# A helical minibinder on the sheet of an immunity protein

The starting design was a 68-residue minibinder that laid its first two helices across the strands and neighbouring loops of its target, immunity protein 10 of a polymorphic toxin system from Pseudoxanthomonas winnipegensis. Every structure and binding effect described here was predicted by computation, and none was measured.

Target sequence: MIYRFTAEVVSVEEDDDCVVVGLADDAAMPSRHLILQNAKAYDEQDRHLQMDHVHLEIGGGSESCYGGLEQVSLLGDVLALSLSAETRGRLGITEGIEILLATRDHRERLQQALEQICAAEKIPFIQSMPGDNAE

Starting binder sequence: MTLEELEFIFAILIFSGVPISASYYREFQKAIASGMTAEEVLEELKEIAEENEDDFFEILIEVYEELQ

On the binder's first helix, Ile14 rested against target Val20 and Ile35, while Phe15 covered a largely nonpolar patch around target Gly22, Ala24 and Pro30. On the second, Ala22 sat against target Glu13 and Val20, Tyr25 hydrogen-bonded to target His55 and Glu57, and Arg26 formed a salt bridge with target Asp46. Each design was compared with the parent sequence, meaning the best one up to that point.

## The nonpolar patch and the central strands

The first design combined Ala11Ser, Ile12Asp and Phe15Ala, and the predicted result was a loss of binding relative to the parent. Ala15 still touched target Pro30 and His33 but no longer reached Gly22, Ala24, Ala27 or Ile35. Ser11 gained a hydrogen bond to target Glu57, and Asp12 stayed at the margin. Uncovering the patch probably cost more than the new polar contact returned.

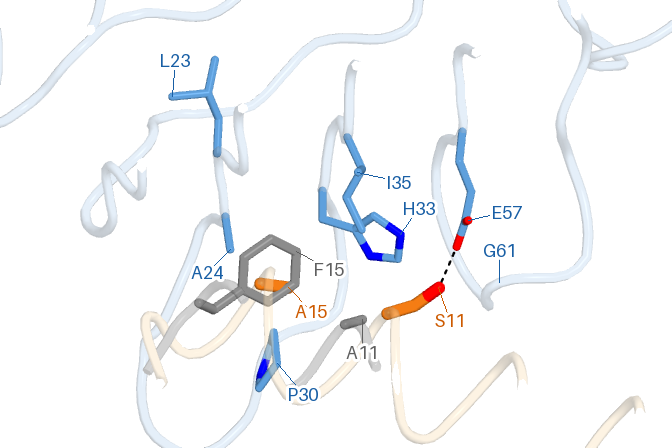
Phe15Ala and Ala11Ser, with old side chains in gray, new ones in orange and target residues, including Pro30, His33 and Glu57, in blue. Each close-up shows one of several predicted models, with close polar atoms joined by dashes; the text follows the consensus of the predictions, so the two can differ.

The Ile14Glu, Arg26Gln and Gln29Asp substitutions sharply reduced predicted affinity. The binder could not be placed reliably, so its new contacts were unknown. In the old arrangement, Glu14 would have pressed a charge against target Val20 and Ile35, and the binder as a whole would have been more negative beside an acidic surface. Either could have contributed.

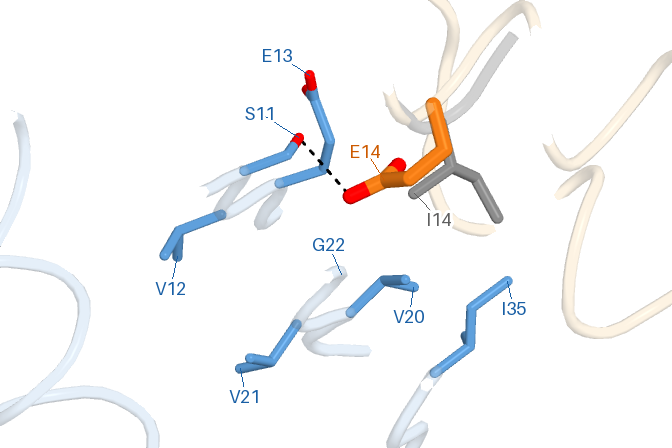
Ile14Glu with target Ser11, Val20 and Ile35.

With Phe15Gln, Gly17Ala, Ser23Glu and Lys30Arg, the modelled complex seemed more loosely bound. Gln15 hydrogen-bonded to the backbone of target Leu23 but covered less of the patch. Where Ser23 had hydrogen-bonded to target Asp15, Glu23 brought a like charge. Ala17 made little contact, and the salt bridges from Arg30 to target Asp43 and Asp46 apparently did not compensate.

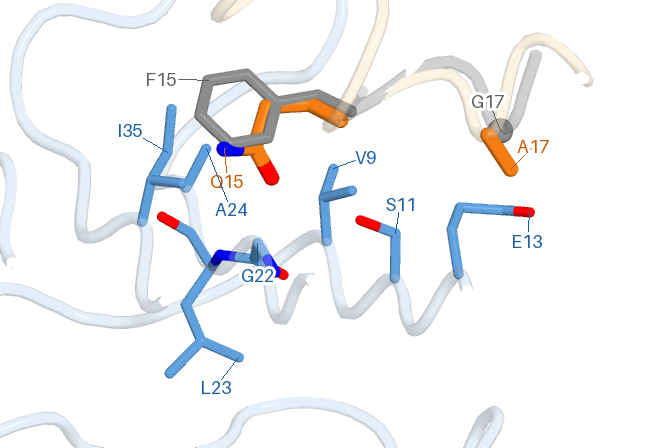
Phe15Gln and Gly17Ala with target Glu13, Gly22, Leu23 and Ala24.

The effect of Phe8Ile, Ile14Val and Arg26Leu on predicted binding was roughly neutral. Ile8 lost touch with target Pro30, while Val14 preserved the isoleucine's contacts. Leu26 gave up the salt bridge but still lay against target Cys18 and Gln37, suggesting that packing supplied part of the arginine's value.

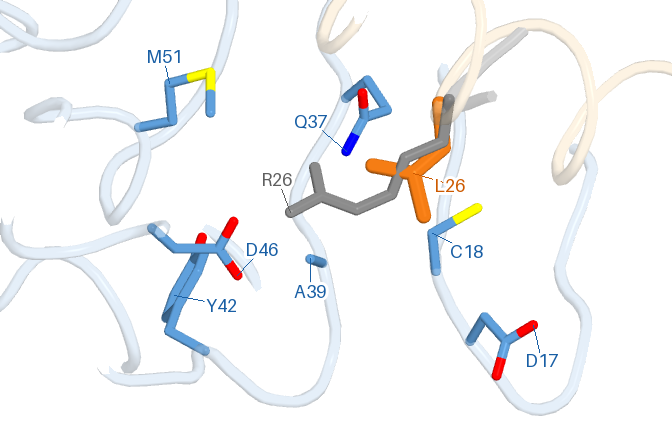
Arg26Leu with target Cys18, Gln37 and Asp46.

For Phe10Met, Phe15Leu, Ala33Glu and Ser34Glu, computed binding was about level with the parent, which remained the starting design. Leu15 covered much of the patch, as a sizeable nonpolar side chain can, and Met10 made no lasting contact. Glu33 reached target Tyr66 and Glu34 hydrogen-bonded to target Gln45, but Ser23 lost its side-chain bond to target Asp15.

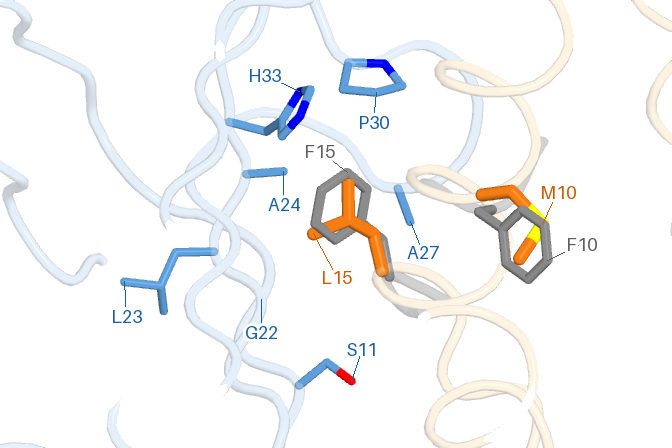
Phe15Leu and Phe10Met with target Gly22, Leu23, Ala24 and Pro30.

## The connecting loop and the second helix

The Ile20Gly substitution enhanced predicted affinity, and this design became the parent sequence. Neither residue at this loop position made steady contact with the target. Nearby, a backbone hydrogen bond to target Gln37 passed from binder Arg26 to Ala22. Glycine allows backbone angles that isoleucine resists and may have let the second helix settle differently, though the contacts alone did not explain the gain.

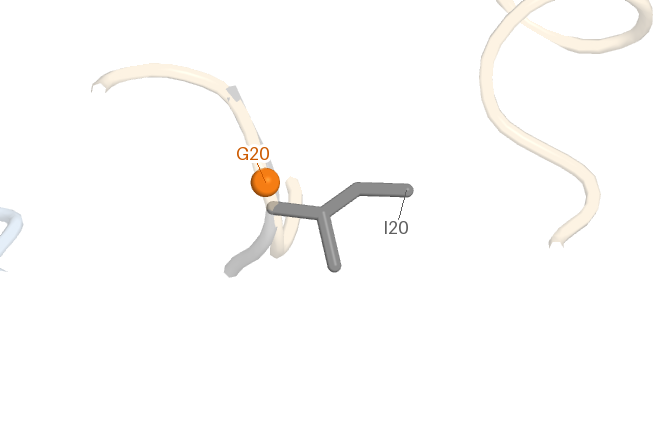
Ile20Gly, with no target residue near enough to be drawn.

With Ser16Gln, Lys30Arg and Ala33Gln, the modelled complex seemed more tightly bound, and all three were carried forward. Lys30 had only leaned on target Met51, whereas Arg30 also touched target Leu49 and paired with Asp46. Gln33 reached further than alanine, hydrogen-bonding to the backbone of target Leu49 and lying against Met51 and Tyr66. Gln16 merely grazed the target, making the other two the likelier contributors.

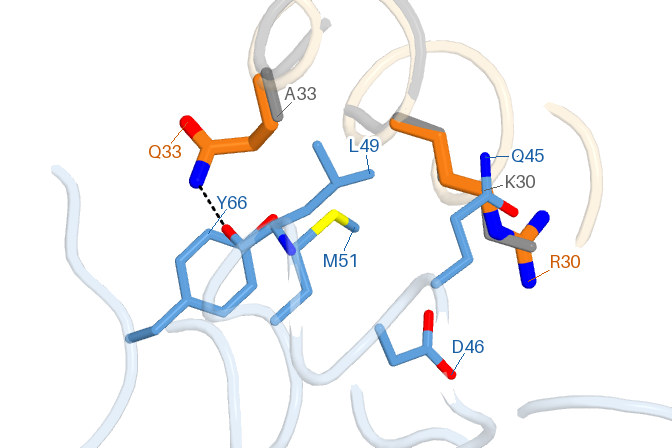
Lys30Arg and Ala33Gln with target Asp46, Leu49, Met51 and Tyr66.

The computed effect of Ala22Tyr, Arg26Met and Gln29Phe on binding was negative. Tyr22 found a hydrogen bond to target Asp15, but the backbone bond to target Gln37 disappeared. Met26 could not pair with target Asp46, and Phe29 forfeited hydrogen bonds to target His55 and Tyr66. Binder Ile14 also lost its contacts, as though the added bulk had shifted the first helix.

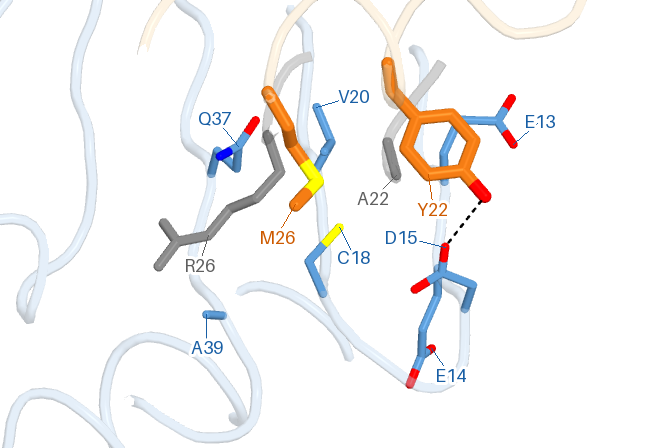
Ala22Tyr and Arg26Met with target Asp15, Cys18, Val20 and Gln37.

## Where both helices meet the sheet

The design with Phe15Lys, Val18Ile and Tyr25Leu showed a large loss of predicted binding. No dependable placement emerged. Plausibly, lysine's charge was ill suited to the nonpolar patch, while leucine could not reproduce the tyrosine's hydrogen bonds to target His55 and Glu57.

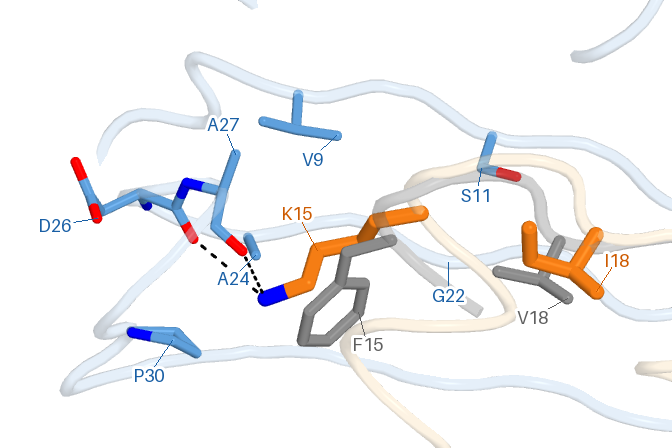
Phe15Lys and Val18Ile with target Val9, Gly22, Ala24 and Pro30.

The Ile14Val substitution alone was essentially neutral for predicted affinity and was not retained. Valine kept the backbone hydrogen bond to target Ser11 and the contact with Val20, but fell short of target Ile35. The extra carbon of isoleucine thus appeared dispensable.

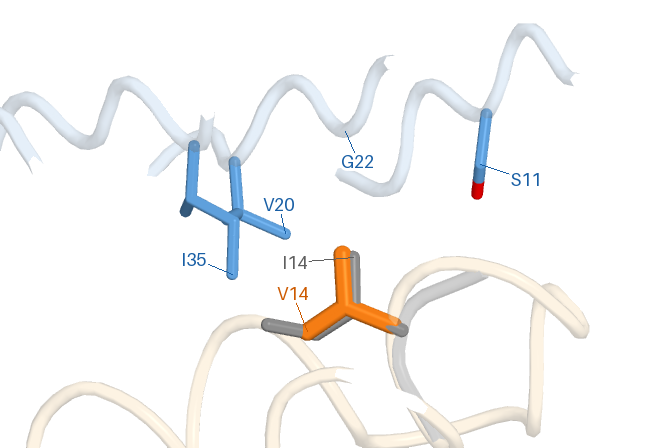
Ile14Val with target Ser11, Val20 and Ile35.

With Gln16Glu, Val18Ser and Arg30Lys, the modelled complex seemed about as tightly bound, and the parent stood. Binder positions 16 and 18 had little contact to lose. Lys30 still touched target Met51 but lacked the salt bridge to Asp46, a caution against crediting the earlier gain to that bridge alone.

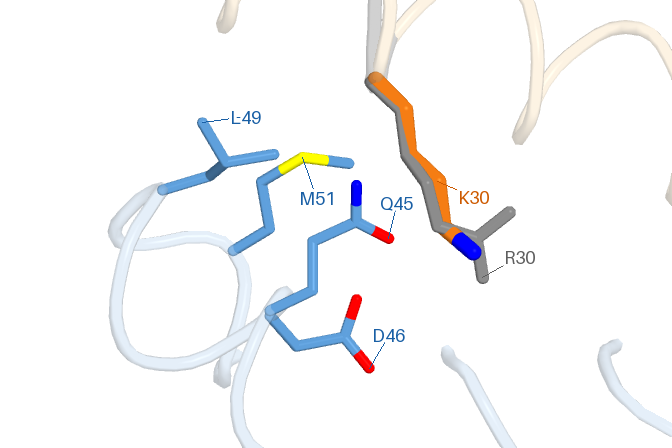
Arg30Lys with target Asp46, Leu49 and Met51.

The effect of Phe15Gln, Arg26Gly and Gln33Met on predicted binding was strongly negative. Gln15 packed only against target Gly22 and Ala24, Gly26 surrendered nearly all the arginine's contacts, and Met33 lost the hydrogen bond to the backbone of target Leu49. Both helices lost contacts at once, and glycine may also have destabilized the second.

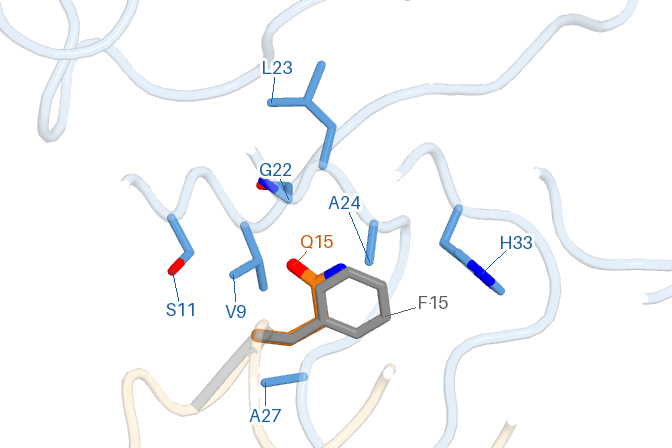
Phe15Gln with target Gly22, Ala24 and His33.

For Gln16Glu, Ala22Asn and Tyr25Asp, computed binding fell far below that of the parent. Glu16 remained peripheral, and Asn22 hydrogen-bonded to target Gln37 and the backbone of Cys18. Asp25, however, scarcely reached a surface where tyrosine had packed against target Ile35, Gln37 and His55. Replacing that ring and its hydrogen bonds with a short acid was the likeliest cause.

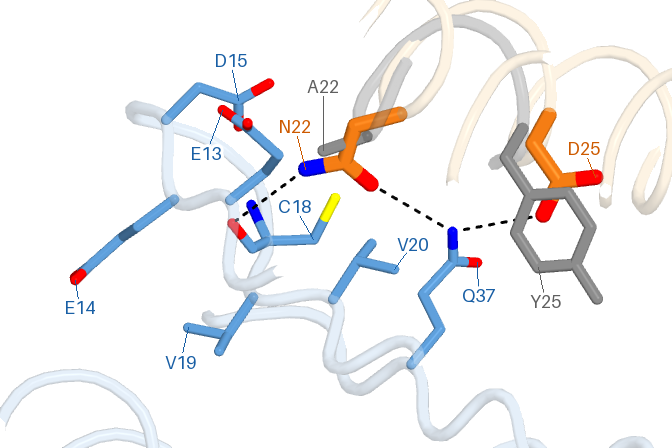
Ala22Asn and Tyr25Asp with target Cys18, Val20 and Gln37.

## The first helix and the rim of the site

The Glu7Ile, Phe15Leu, Ser34Glu and Asn52Arg substitutions enhanced predicted affinity and entered the parent sequence. Ile7 removed a negative charge close to target Glu57. Leu15 traded target His33 and Ile35 for Val9, Leu23 and Ala27, while binder Ala11 came to rest on target His33. Glu34 hydrogen-bonded to target Gln45, and Arg52 made no steady contact. Since Leu15 and Glu34 had appeared earlier in a neutral design, relief of repulsion or the altered parent may have made the difference.

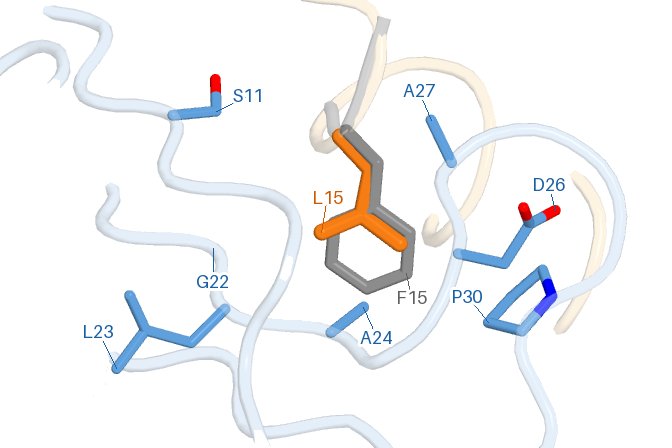
Phe15Leu with target Gly22, Leu23, Ala27 and Pro30.

With Ile14Val, Ala31Gly and Ile48Met, the modelled complex seemed more tightly bound, and this design became the parent. Val14 kept the same partners, and neither Gly31 nor Met48 engaged the target. Elsewhere, binder Ser21 met target Glu13, and binder Ala22 gained target Cys18 and Val19. A subtle reseating was possible, but the substituted residues' own contacts offered no explanation.

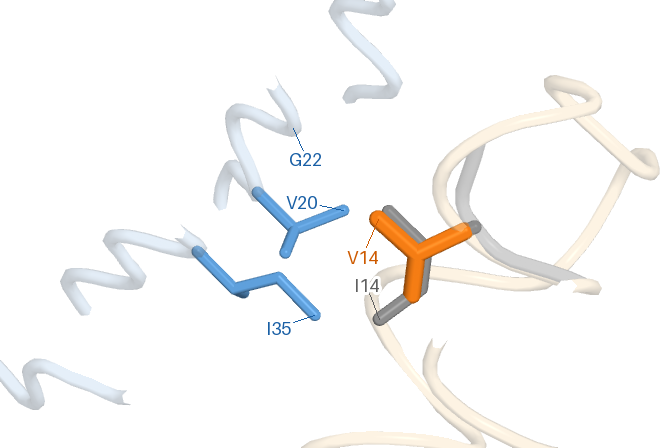
Ile14Val with target Val20, Gly22 and Ile35.

The predicted effect of Val14Ile, Ala22Ser, Arg30Lys and Gln33Lys on binding was negative. Ile14 and both lysines preserved their predecessors' contacts. Ser22 added hydrogen bonds but packed only against target Val20, and binder Arg26 lost its hold on target Gln37. Close nonpolar packing at binder position 22 may have been worth more than extra polar bonds.

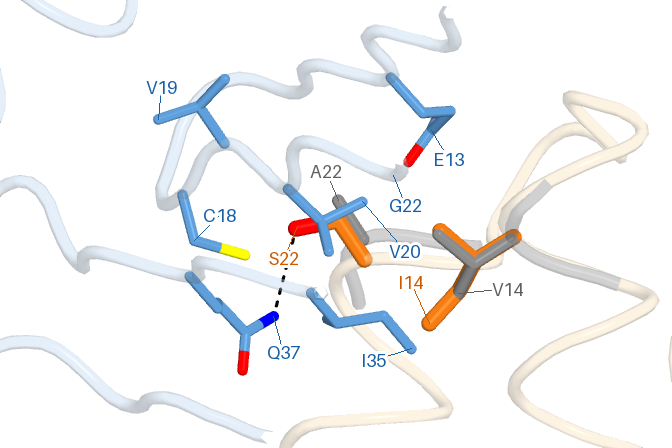
Ala22Ser and Val14Ile with target Glu13, Val20, Ile35 and Gln37.

The design with Leu15Phe, Gln16Met and Val18Asp lost predicted binding relative to the parent. Phe15 returned to target His33 and Ile35 at the expense of Val9, Leu23 and Ala27, and Met16 did not keep the contact with target Ala27. Asp18 put an acid at the edge of target Glu13. Because phenylalanine had served in earlier parents, it could not be assumed to be the sole cause.

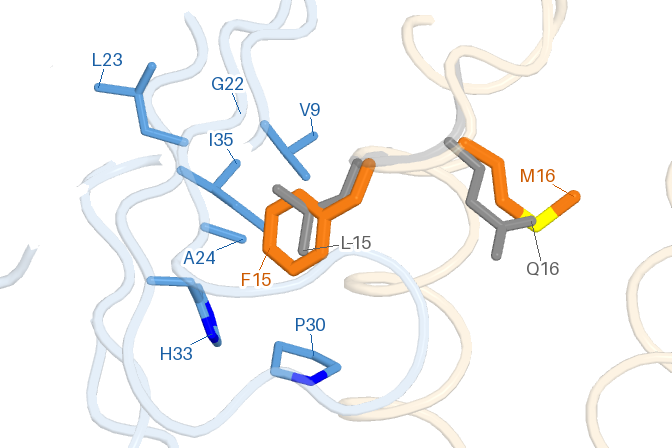
Leu15Phe and Gln16Met with target Val9, Leu23, His33 and Ile35.

## The interface as a whole

The best design was the parent established by Ile14Val, Ala31Gly and Ile48Met. It also carried Glu7Ile, Phe15Leu, Ser16Gln, Ile20Gly, Lys30Arg, Ala33Gln, Ser34Glu and Asn52Arg. Its predicted binding was far better than that of the starting design, and its interface was modelled with confidence.

Final binder sequence: MTLEELIFIFAILVLQGVPGSASYYREFQRGIQEGMTAEEVLEELKEMAEEREDDFFEILIEVYEELQ

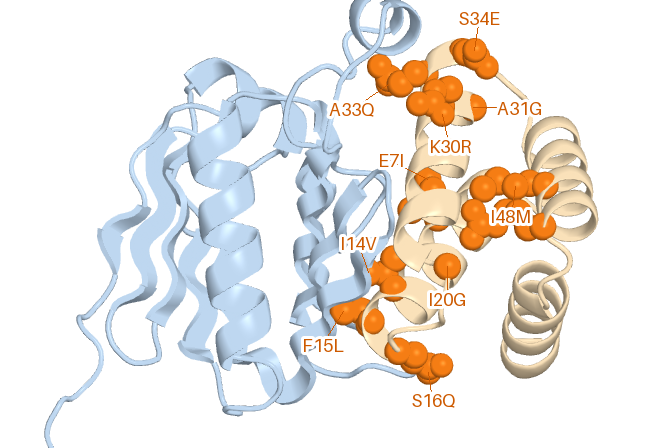
The final complex, with the target in pale blue, the binder in pale orange and side chains that differ from the start as orange spheres.

The predictions favored a binder with a nonpolar first-helix face: valine or isoleucine at position 14 against target Val20, and leucine or phenylalanine at 15 over target Gly22, Ala24 and Pro30. They favored glycine at loop position 20, the only substitution to give a gain on its own. On the second helix they favored a small alanine at 22, serine at 23 beside target Asp15, and tyrosine at 25 and glutamine at 29 to hydrogen-bond with target His55. Long side chains able both to pack and to make polar contacts suited the region around target Asp46, Leu49 and Met51: arginine at 26 and 30, glutamine at 33 and glutamate at 34. Leucine at 26 and lysine at 30 were each tolerated in one combination.

The changes to avoid were inferred from designs with several substitutions. The predictions disfavored charge at binder position 14, small or polar residues at 15, bulk or polarity at 22, loss of the tyrosine at 25, glycine at 26, and acidic side chains placed near target Glu13, Asp15 or Glu57.